# Nanobody mutations on the helix, strand and loop face of thioredoxin

The surface covered here is a mixed patch of thioredoxin from Cytophagales: hydrophobic strand residues in the middle, with acidic and basic side chains and two loops around them. Thioredoxins are small proteins that reduce disulfide bonds in other proteins. The binder is a nanobody, and both chains are numbered sequentially, not by an antibody scheme.

Target sequence: MPKKNPKEIITKGLDAVLVDFRADWCGPCQTMDPIIEEVLDGLGGKIKLLKLNIDKHPQMAQQFAVRSIPHYILFKKGKILWRKGGILPKRELEKALKGFV

Starting nanobody, the first template: QVQLVESGGGSVQAGGSLRLSCAASGTTDLINLMGWFRQAPGKEREGVAALNVGSGRTYYADSVKGRFTVSLDNAKNTVYLQMNSLKPEDTALYYCAASFFLSGNTLAPSLYDYWGQGTQVTVSA

The predicted pose of the binder on its target:
Amino acid sequence: MPKKNPKEIITKGLDAVLVDFRADWCGPCQTMDPIIEEVLDGLGGKIKLLKLNIDKHPQMAQQFAVRSIPHYILFKKGKILWRKGGILPKRELEKALKGFV
Amino acid sequence: QVQLVESGGGSVQAGGSLRLSCAASGTTDLINLMGWFRQAPGKEREGVAALNVGSGRTYYADSVKGRFTVSLDNAKNTVYLQMNSLKPEDTALYYCAASFFLSGNTLAPSLYDYWGQGTQVTVSA
């Protein structure tokens, strides 16, 4: 079984990974949860979702310059393909992610 | 790293019940999905049940729906599989598995990167 920390998961996976930078106290993050899951289901599971708690992983938030939450970054093979801070409507999220599947 | 240790397996007669436990340790804060899988000799490993750690949403294979219940104790990082109304065809080696990812196919073994060593469940007629 490979040894994986969050950075390795993002940088060494072949699949596209959407990272949801969040915290337990973040209401808007929770509002986005069903929206994100629905969009990713509609993309046939081709984008995997990783929820990353910034209180437990502050160095990851710092490394990627995440200064507020929610924040979303799409990675593939360690490259940032797309990022967005704040909440967004379902249609906007669909449009942004569809081009990378 | 995540380590998973299953317990609670054993032998029961058809119609009986067992509760399996899976204790997770290591980087458990990154776990978003926990699952139970089973494999009988000569058969492919199949998904039985899964639980979204954040939302508590549960997923079940059709063959166990209504008989098995997956649940989570967050304080102990332990997931349970309550198996009721057991049948001989439920006989298998049961594995706990964990994934850092959520995806649309929660019962697919390929989604899971961390696996326990398994606990045997044997159901006699």
């Amino acid at each position: 079984m490979p040894k994986k920390n969050p950075k390795e998961i993002i940088t060494k996976g072949l699949d596209a990974v959407l990272v949801d930078f969040r915290a337990d106290w973040c209401g808007p993050c929770q509002t986005m949860d069903p929206i994100i899951e629905e969009v990713l289901d509609g993309l046939g599971g081709k984008i995997k979702l990783l929820k990353l708690n910034i209180d437990k992983h502050p160095q990851m938030a710092q490394q990627f310059a995440v200064r507020s939450i929610p924040h979303y970054i799409l990675f593939k093979k360690g490259k940032i393909l797309w990022r967005k801070g704040g909440i967004l409507p379902k249609r906007e999220l669909e449009k942004a992610l569809k081009g990378f599947v | 790293q995540v380590q998973l240790v299953e317990s609670g397996g054993g032998s029961v007669q058809a119609g009986g019940s067992l509760r399996l436990s899976c204790a997770a340790s290591g980087t458990t804060d990154l776990i978003n999905l926990m699952g139970w899988f089973r494999q009988a000799p000569g058969k492919e490993r199949e998904g039985v049940a899964a639980l979204n750690v954040g939302s508590g949403r549960t997923y079940y294979a059709d063959s166990v729906k209504g008989r098995f219940t997956v649940s989570l104790d967050n304080a102990k990082n332990t997931v349970y599989l309550q198996m009721n109304s057991l049948k001989p065809e439920d006989t298998a080696l049961y594995y706990c598995a964990a994934s850092f990812f959520l995806s649309g196919n929660t019962l697919a073994p390929s989604l899971y990167d961390y696996w326990g060593q398994g606990t045997q469940v044997t159901v006699s007629a």

All structures and outcomes are computed, not measured; each effect on binding is a model's judgement, drawn from how a structure prediction scored the interface.

In the starting model, CDR3 of the binder supplied most of the contacts. Its F101 lay against the target's I9, V17, K48 and L50, while L102 met E37 and L49 and paired with L49 backbone to backbone. F100 touched I9, L111 touched K48, and D113 formed a salt bridge with K4. From CDR1, D29 reached K56 and H57, L30 sat against P6 and H57, and N32 lay on K51.

## Y114L

The first step changed Y114, near the end of CDR3, to leucine, and the variant was expected to be a stronger binder. The tyrosine had only brushed the target's M1, P2 and K4, whereas L114 settled against M1. A likely reason is that leucine, being wholly hydrophobic, suits a methionine neighbor. Elsewhere, the binder's R57 gained a salt bridge with E37, and F101 added contact with L49. Y114L was carried into the template.

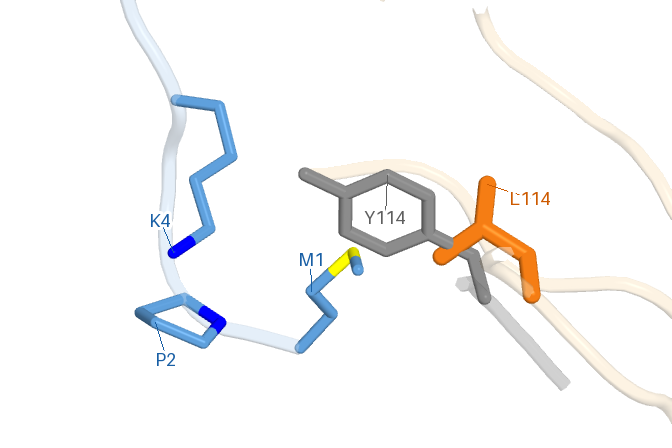
Y114L near target residues M1, P2 and K4, with the old side chain in gray, the new one in orange and the target in blue. Throughout, dashed lines are the polar contacts of just the one model drawn; the text counts only contacts that most of the models share.

## N32A

Next, N32 in CDR1 was cut back to alanine. This too was expected to give a stronger binder, and A32 joined the template. The asparagine had rested on the target's K51; the alanine made no steady contact at all. The contacts therefore don't explain the gain. One possible reading is that the polar asparagine paid more for being partly buried than its contact returned.

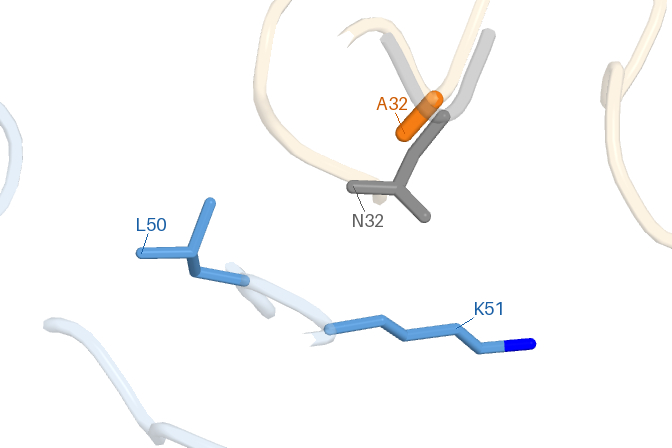
N32A near target residues L50 and K51.

## D29S

Serine replaced D29 in CDR1, and the variant was expected to be a far weaker binder, so the template stayed as it was. D29 had lain along the target's K56 and hydrogen-bonded to H57. S29 only grazed K56 and lost H57, and the binder's R57 also lost its salt bridge with D41. Serine lacks the negative charge that probably suited the lysine.

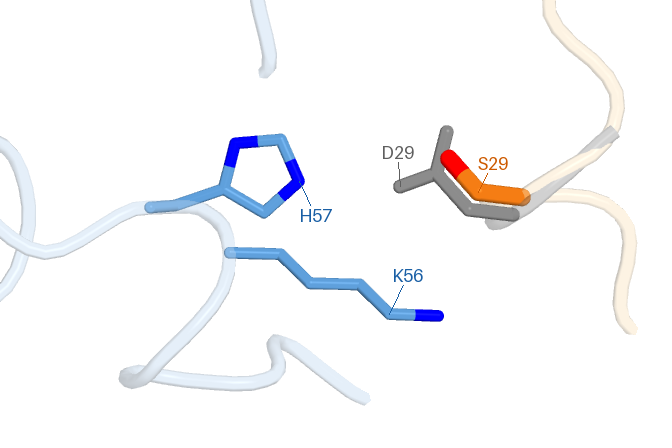
D29S near target residues K56 and H57.

## F101V

In this step F101, at the center of the CDR3 contact, became valine. The result was expected to be a much weaker binder and was not kept. The phenylalanine had covered the target's I9, V17, K48, L49 and L50; V101 held only the last three. Its smaller side chain probably left part of the hydrophobic patch uncovered. New contacts from L102 to E37 and S103 to K48 came with the loss of both R57 salt bridges, to E37 and D41.

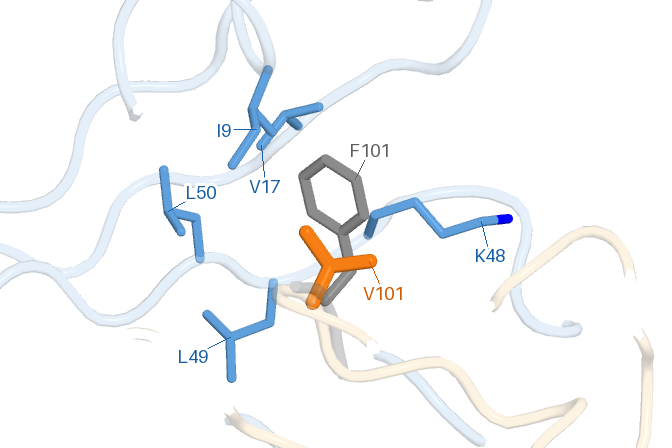
F101V near target residues I9, V17, K48, L49 and L50.

## F101Y/G104Q

Two CDR3 mutations were made together, F101 to tyrosine and G104 to glutamine. The pair was expected to bind far more weakly, and the template was unchanged. Y101 hydrogen-bonded to the backbone of the target's I9 and still touched I9, V17 and K48, but it left L49 and L50. Q104 moved onto D41 and G44, where the glycine had made only light contact. The binder's N52 lost its hydrogen bond to E37, and R57 lost both salt bridges. Tyrosine's polar hydroxyl may suit this greasy patch poorly, though the harm can't be assigned to either mutation.

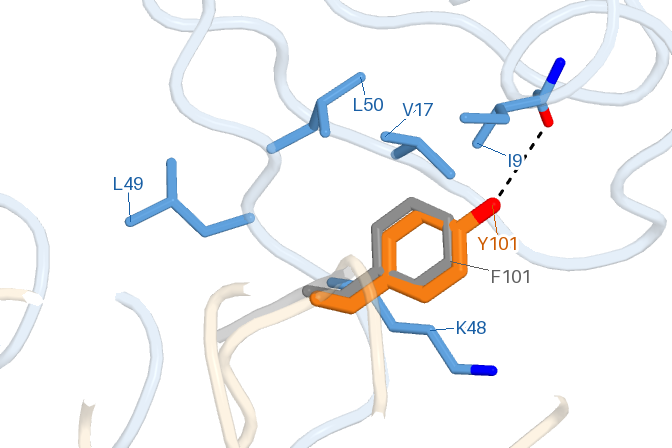
F101Y near target residues I9, V17, K48, L49 and L50.

## S103D

S103 in CDR3 was changed to aspartate. A far weaker binder was expected, and the serine stayed. It had made light contact with the target's L40, G45 and I47, while D103 could not be placed with confidence. A negative charge probably gains little beside L40 and I47.

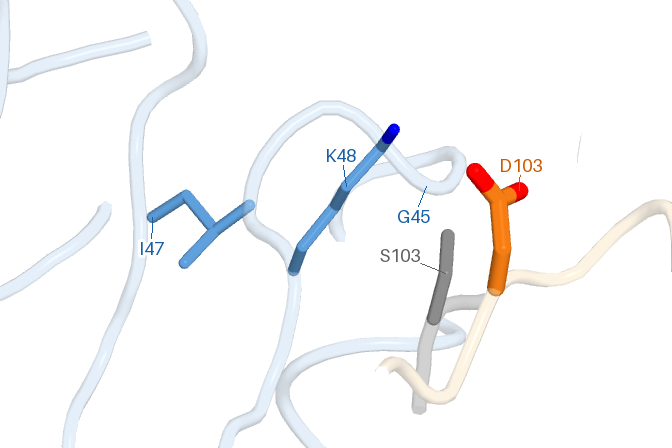
S103D near target residues G45, I47 and K48.

## N105G

Here N105, further along CDR3, became glycine, and the variant was expected to be a weaker binder, though not drastically so. The template kept N105. Its slight touch on the target's G45 disappeared. L102 gained contact with E37 and S103 a hydrogen bond to the backbone of G45, but R57 lost its salt bridges with E37 and D41. Losing those charge pairs may have outweighed the gains.

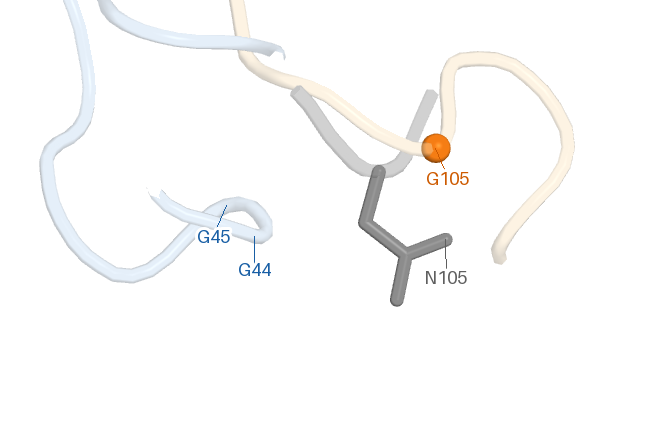
N105G near target residues G44 and G45.

## F101N/G104S

This step combined asparagine at F101 with serine at G104. The double variant was expected to be a far weaker binder and was dropped. Neither new side chain had a trustworthy position, so no replacement contacts can be described. What was given up is clear: the phenylalanine's cover over the target's I9, V17, K48, L49 and L50. Polar asparagine is an unlikely substitute there, but the share due to S104 is unknown.

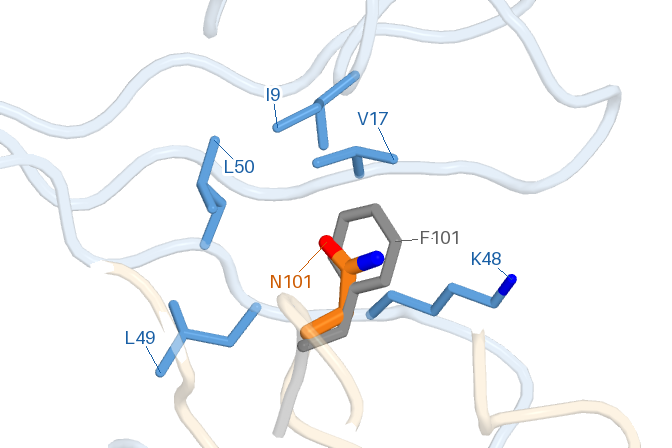
F101N, laid onto the earlier design's pose, near target residues I9, V17, K48, L49 and L50.

## L30W/F101L

Tryptophan replaced L30 in CDR1 while leucine replaced F101 in CDR3. Together they were expected to make a much weaker binder, and neither was retained. In the template L30 touched the target's H57; W30 turned to P6 and L50 instead. L101 kept I9, K48 and L50 but gave up V17 and L49. L102 gained E37 and S103 gained K48, while R57 lost its salt bridge with E37. Tryptophan's bulk may have disturbed the fit, but this pair doesn't show which mutation did the damage.

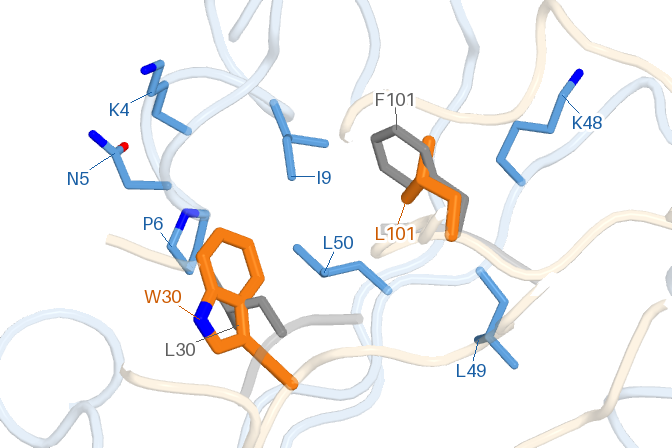
L30W and F101L near target residues K4, N5, P6, I9, K48, L49 and L50.

## L102F

With L102 changed to phenylalanine, the variant was expected to bind about as well as the template, which was left unchanged. F102 kept contact with the target's L49 and the backbone hydrogen bond to it, and also reached E37 and L40. Against that, R57 lost its salt bridge with E37. The larger hydrophobic side chain was evidently tolerated, and its extra contact may have offset the lost charge pair.

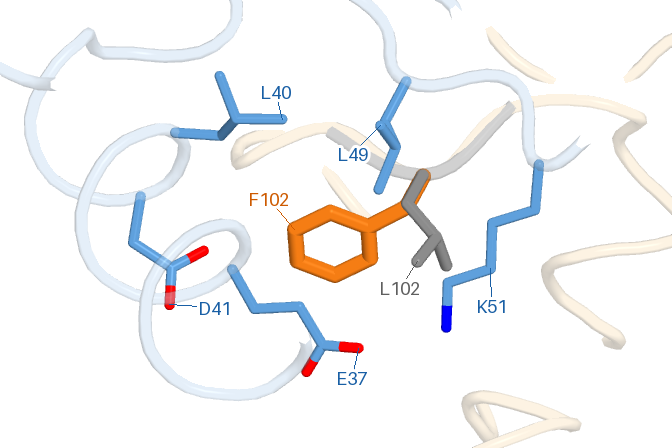
L102F near target residues E37, L40, D41, L49 and K51.

## A32Q/N105G

Glutamine at A32 was paired with the glycine at N105 already tried alone. The pair was expected to be a far weaker binder and was not carried forward. Q32 lay on the target's K51 and hydrogen-bonded to its backbone, contacts that alanine lacked. G105 again lost the touch on G45, and R57 lost both salt bridges. Since N105G alone looked less harmful, glutamine probably added to the loss, perhaps because burying its polar group cost more than the new contacts repaid.

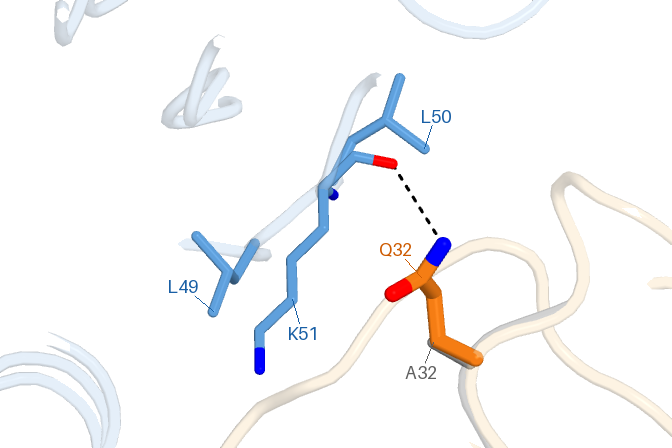
A32Q near target residues L49, L50 and K51.

## D29L

D29 was changed again, this time to leucine, and a far weaker binder was expected. The aspartate stayed. L29 had no reliable position, so the contacts with the target's K56 and H57 had no dependable replacement. Leucine has neither charge nor hydrogen-bonding groups in its side chain, which probably suits this pair badly.

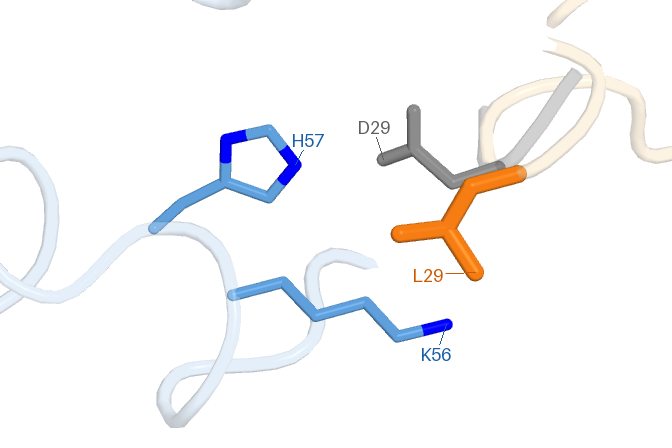
D29L, laid onto the earlier design's pose, near target residues K56 and H57.

## L30F/G104S

Phenylalanine at L30 came together with serine at G104. The combination was expected to be a much weaker binder, and the template remained as before. F30 touched the target's P6 as well as H57, and S104 lay against D41 and hydrogen-bonded to the backbone of G45. These local gains came with the loss of the salt bridge between R57 and D41. That loss may have contributed, but the two mutations can't be separated.

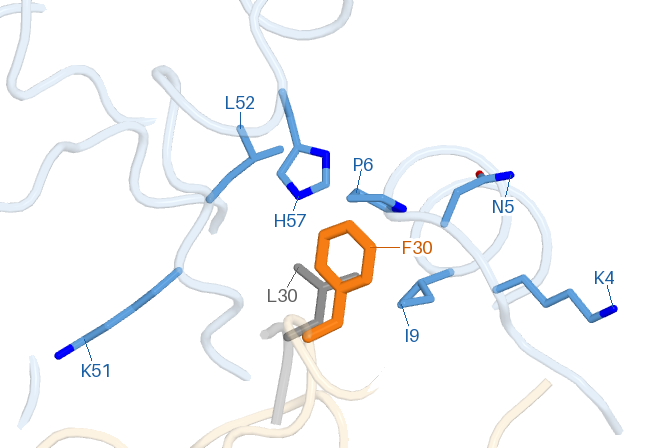
L30F near target residues K4, N5, P6, I9, K51, L52 and H57.

## D29Y

Tyrosine was the next side chain placed at D29. It too was expected to give a far weaker binder, so D29 was retained. Y29 could not be positioned reliably, leaving the aspartate's contacts with the target's K56 and H57 without a clear successor. Tyrosine can hydrogen-bond, but it is much larger and normally uncharged, a likely poor match beside the lysine.

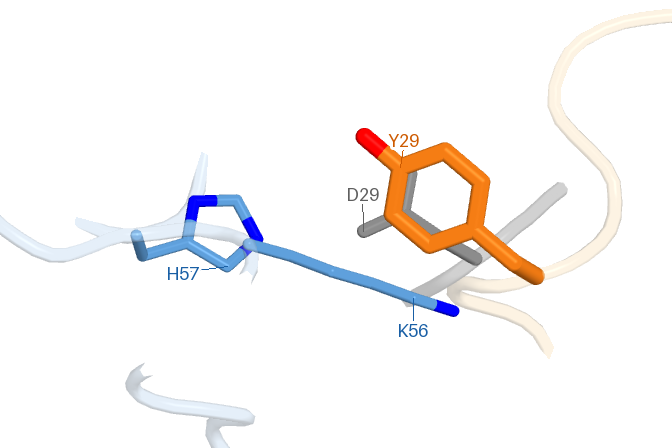
D29Y near target residues K56 and H57.

## S103V

This step put valine at S103, and the variant was expected to be a far weaker binder. The serine was kept. V103 lay against the target's K48, and L102 picked up E37, but R57 lost its salt bridge with D41. The contacts offer no full explanation for so large a drop, since the valine itself gained a neighbor.

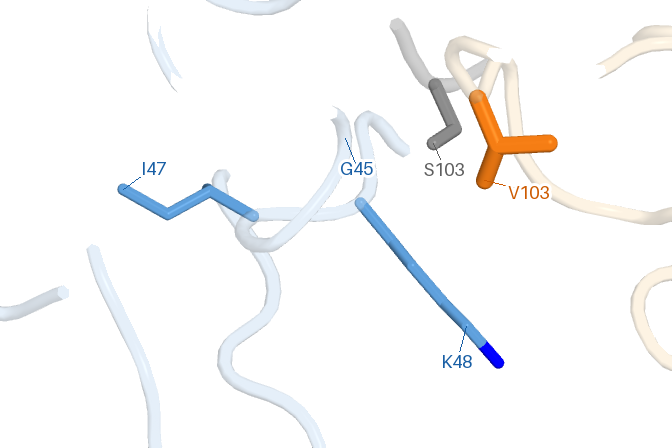
S103V near target residues G45, I47 and K48.

## S55N/L102F

Asparagine at S55, in CDR2, was joined to phenylalanine at L102. The double variant was expected to match the template closely, and neither mutation was adopted. N55 hydrogen-bonded to the target's E37, which the serine had merely skimmed. F102 met E37 and L49 and kept the backbone pairing with L49. R57 lost its salt bridge with D41, which may have balanced the new polar contact.

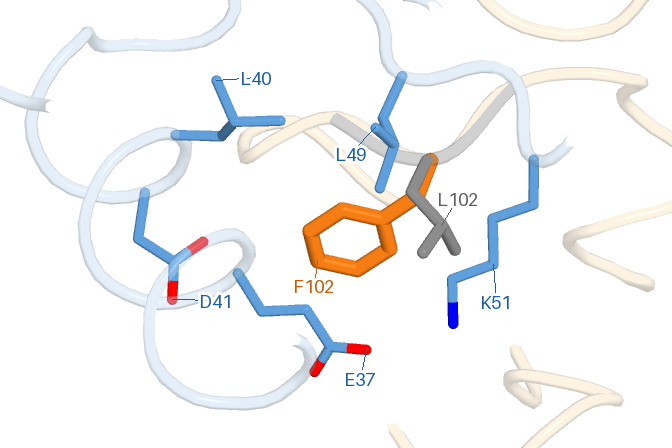
L102F, from the S55N/L102F variant, near target residues E37, L40, D41, L49 and K51.

## T27H/G104R

Histidine replaced T27 in CDR1, and arginine replaced G104 in CDR3. This variant was expected to be a weaker binder, and the template was not altered. H27 made only a faint contact with the target's K4. R104 lay on D41 and G44 and hydrogen-bonded to the backbone of D41. Meanwhile N52 lost E37, and R57 lost its salt bridges with E37 and D41. The added positive charge may have competed with R57 for the acidic residues, though T27H was changed as well.

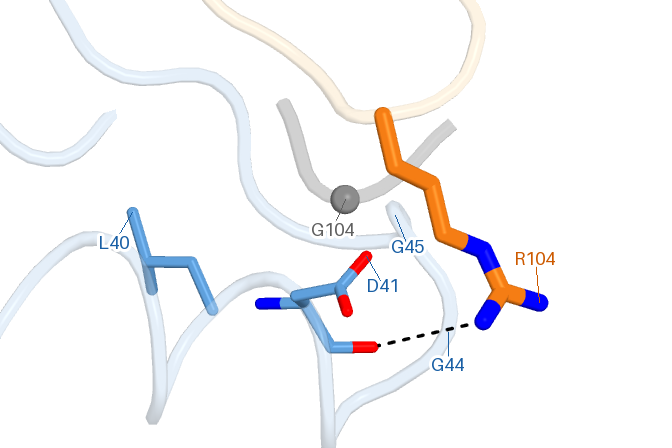
G104R near target residues L40, D41, G44 and G45.

## F101L/G104A

Leucine at F101 was combined with alanine at G104. The pair was expected to be a stronger binder, and both mutations entered the template. L101 held the target's I9, V17, K48 and L50, losing only L49, and A104 settled against D41. L102 gained E37 and S103 gained K48, although R57 gave up its salt bridge with E37. Leucine probably works because it stays hydrophobic while filling most of the same space. The pair doesn't reveal how much alanine contributed.

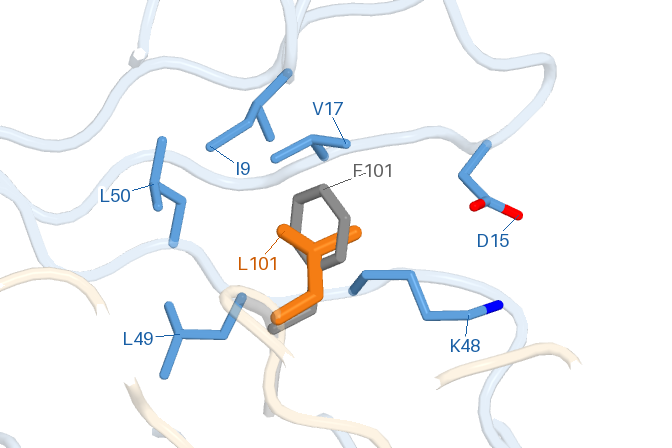
F101L near target residues I9, D15, V17, K48, L49 and L50.

## D29Q

Glutamine at D29 was expected to make a far weaker binder, and the aspartate remained. Q29 still lay on the target's K56 but lost the hydrogen bond to H57. F100 gained contact with K4, which evidently didn't compensate. Glutamine is polar but neutral, so the missing negative charge is again a plausible reason.

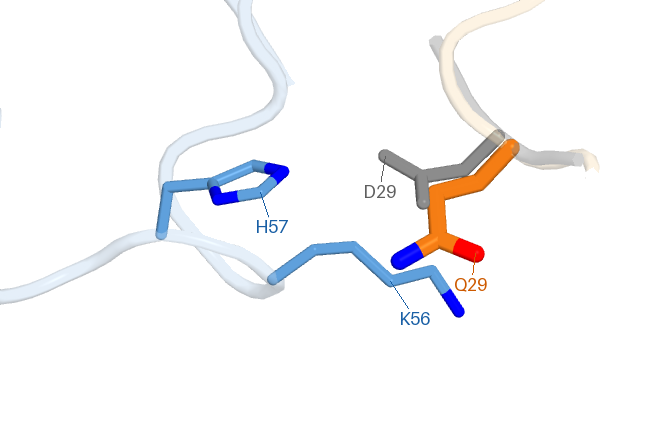
D29Q near target residues K56 and H57.

## The best design

The best design was the template carrying Y114L, N32A, F101L and G104A. It was expected to be a far stronger binder than the starting nanobody, with a confidently predicted interface.

Final sequence: QVQLVESGGGSVQAGGSLRLSCAASGTTDLIALMGWFRQAPGKEREGVAALNVGSGRTYYADSVKGRFTVSLDNAKNTVYLQMNSLKPEDTALYYCAASFLLSANTLAPSLYDLWGQGTQVTVSA

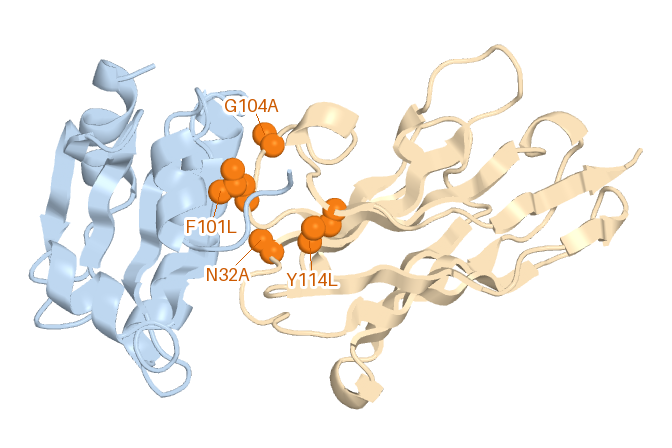
The whole final complex, with the target in pale blue, the binder in pale orange and the side chains that differ from the start as orange spheres.

## What this target wants from a binder

The predictions favored a hydrophobic center on CDR3. Position 101 needs a hydrophobic side chain large enough to cover the target's I9, V17, K48 and L50. Leucine did this well alongside A104, whereas valine alone fell short; the tyrosine and asparagine variants also did poorly, but each carried a second mutation. Position 102 accepted leucine or phenylalanine, both of which kept the backbone pairing with L49.

The clearest polar requirement was aspartate at position 29, facing K56 and H57. Serine, leucine, tyrosine and glutamine each failed there on their own, so both neutral polar and hydrophobic replacements are best avoided.

Smaller side chains were favored at some positions. Alanine at 32 outdid asparagine, and glutamine looked harmful even with more contact. At 104, alanine appeared in a favorable pair, while serine, glutamine and arginine appeared only in unfavorable ones, so the preference for a small, nonpolar residue is tentative. Serine at 103 is best kept, since both aspartate and valine were heavily penalized, and N105 is better than glycine. Leucine at 114 suits M1. Leucine at 30 is the safe choice, though its aromatic replacements were never tested alone.

R57 in CDR2 can pair with the acidic E37 and D41, and many weaker variants lost one or both salt bridges. Yet the final design kept only the one to D41, and variants with a single loss sometimes held level. These charge pairs seem helpful, but they don't decide the outcome alone. More broadly, an added contact was no guarantee of a better prediction.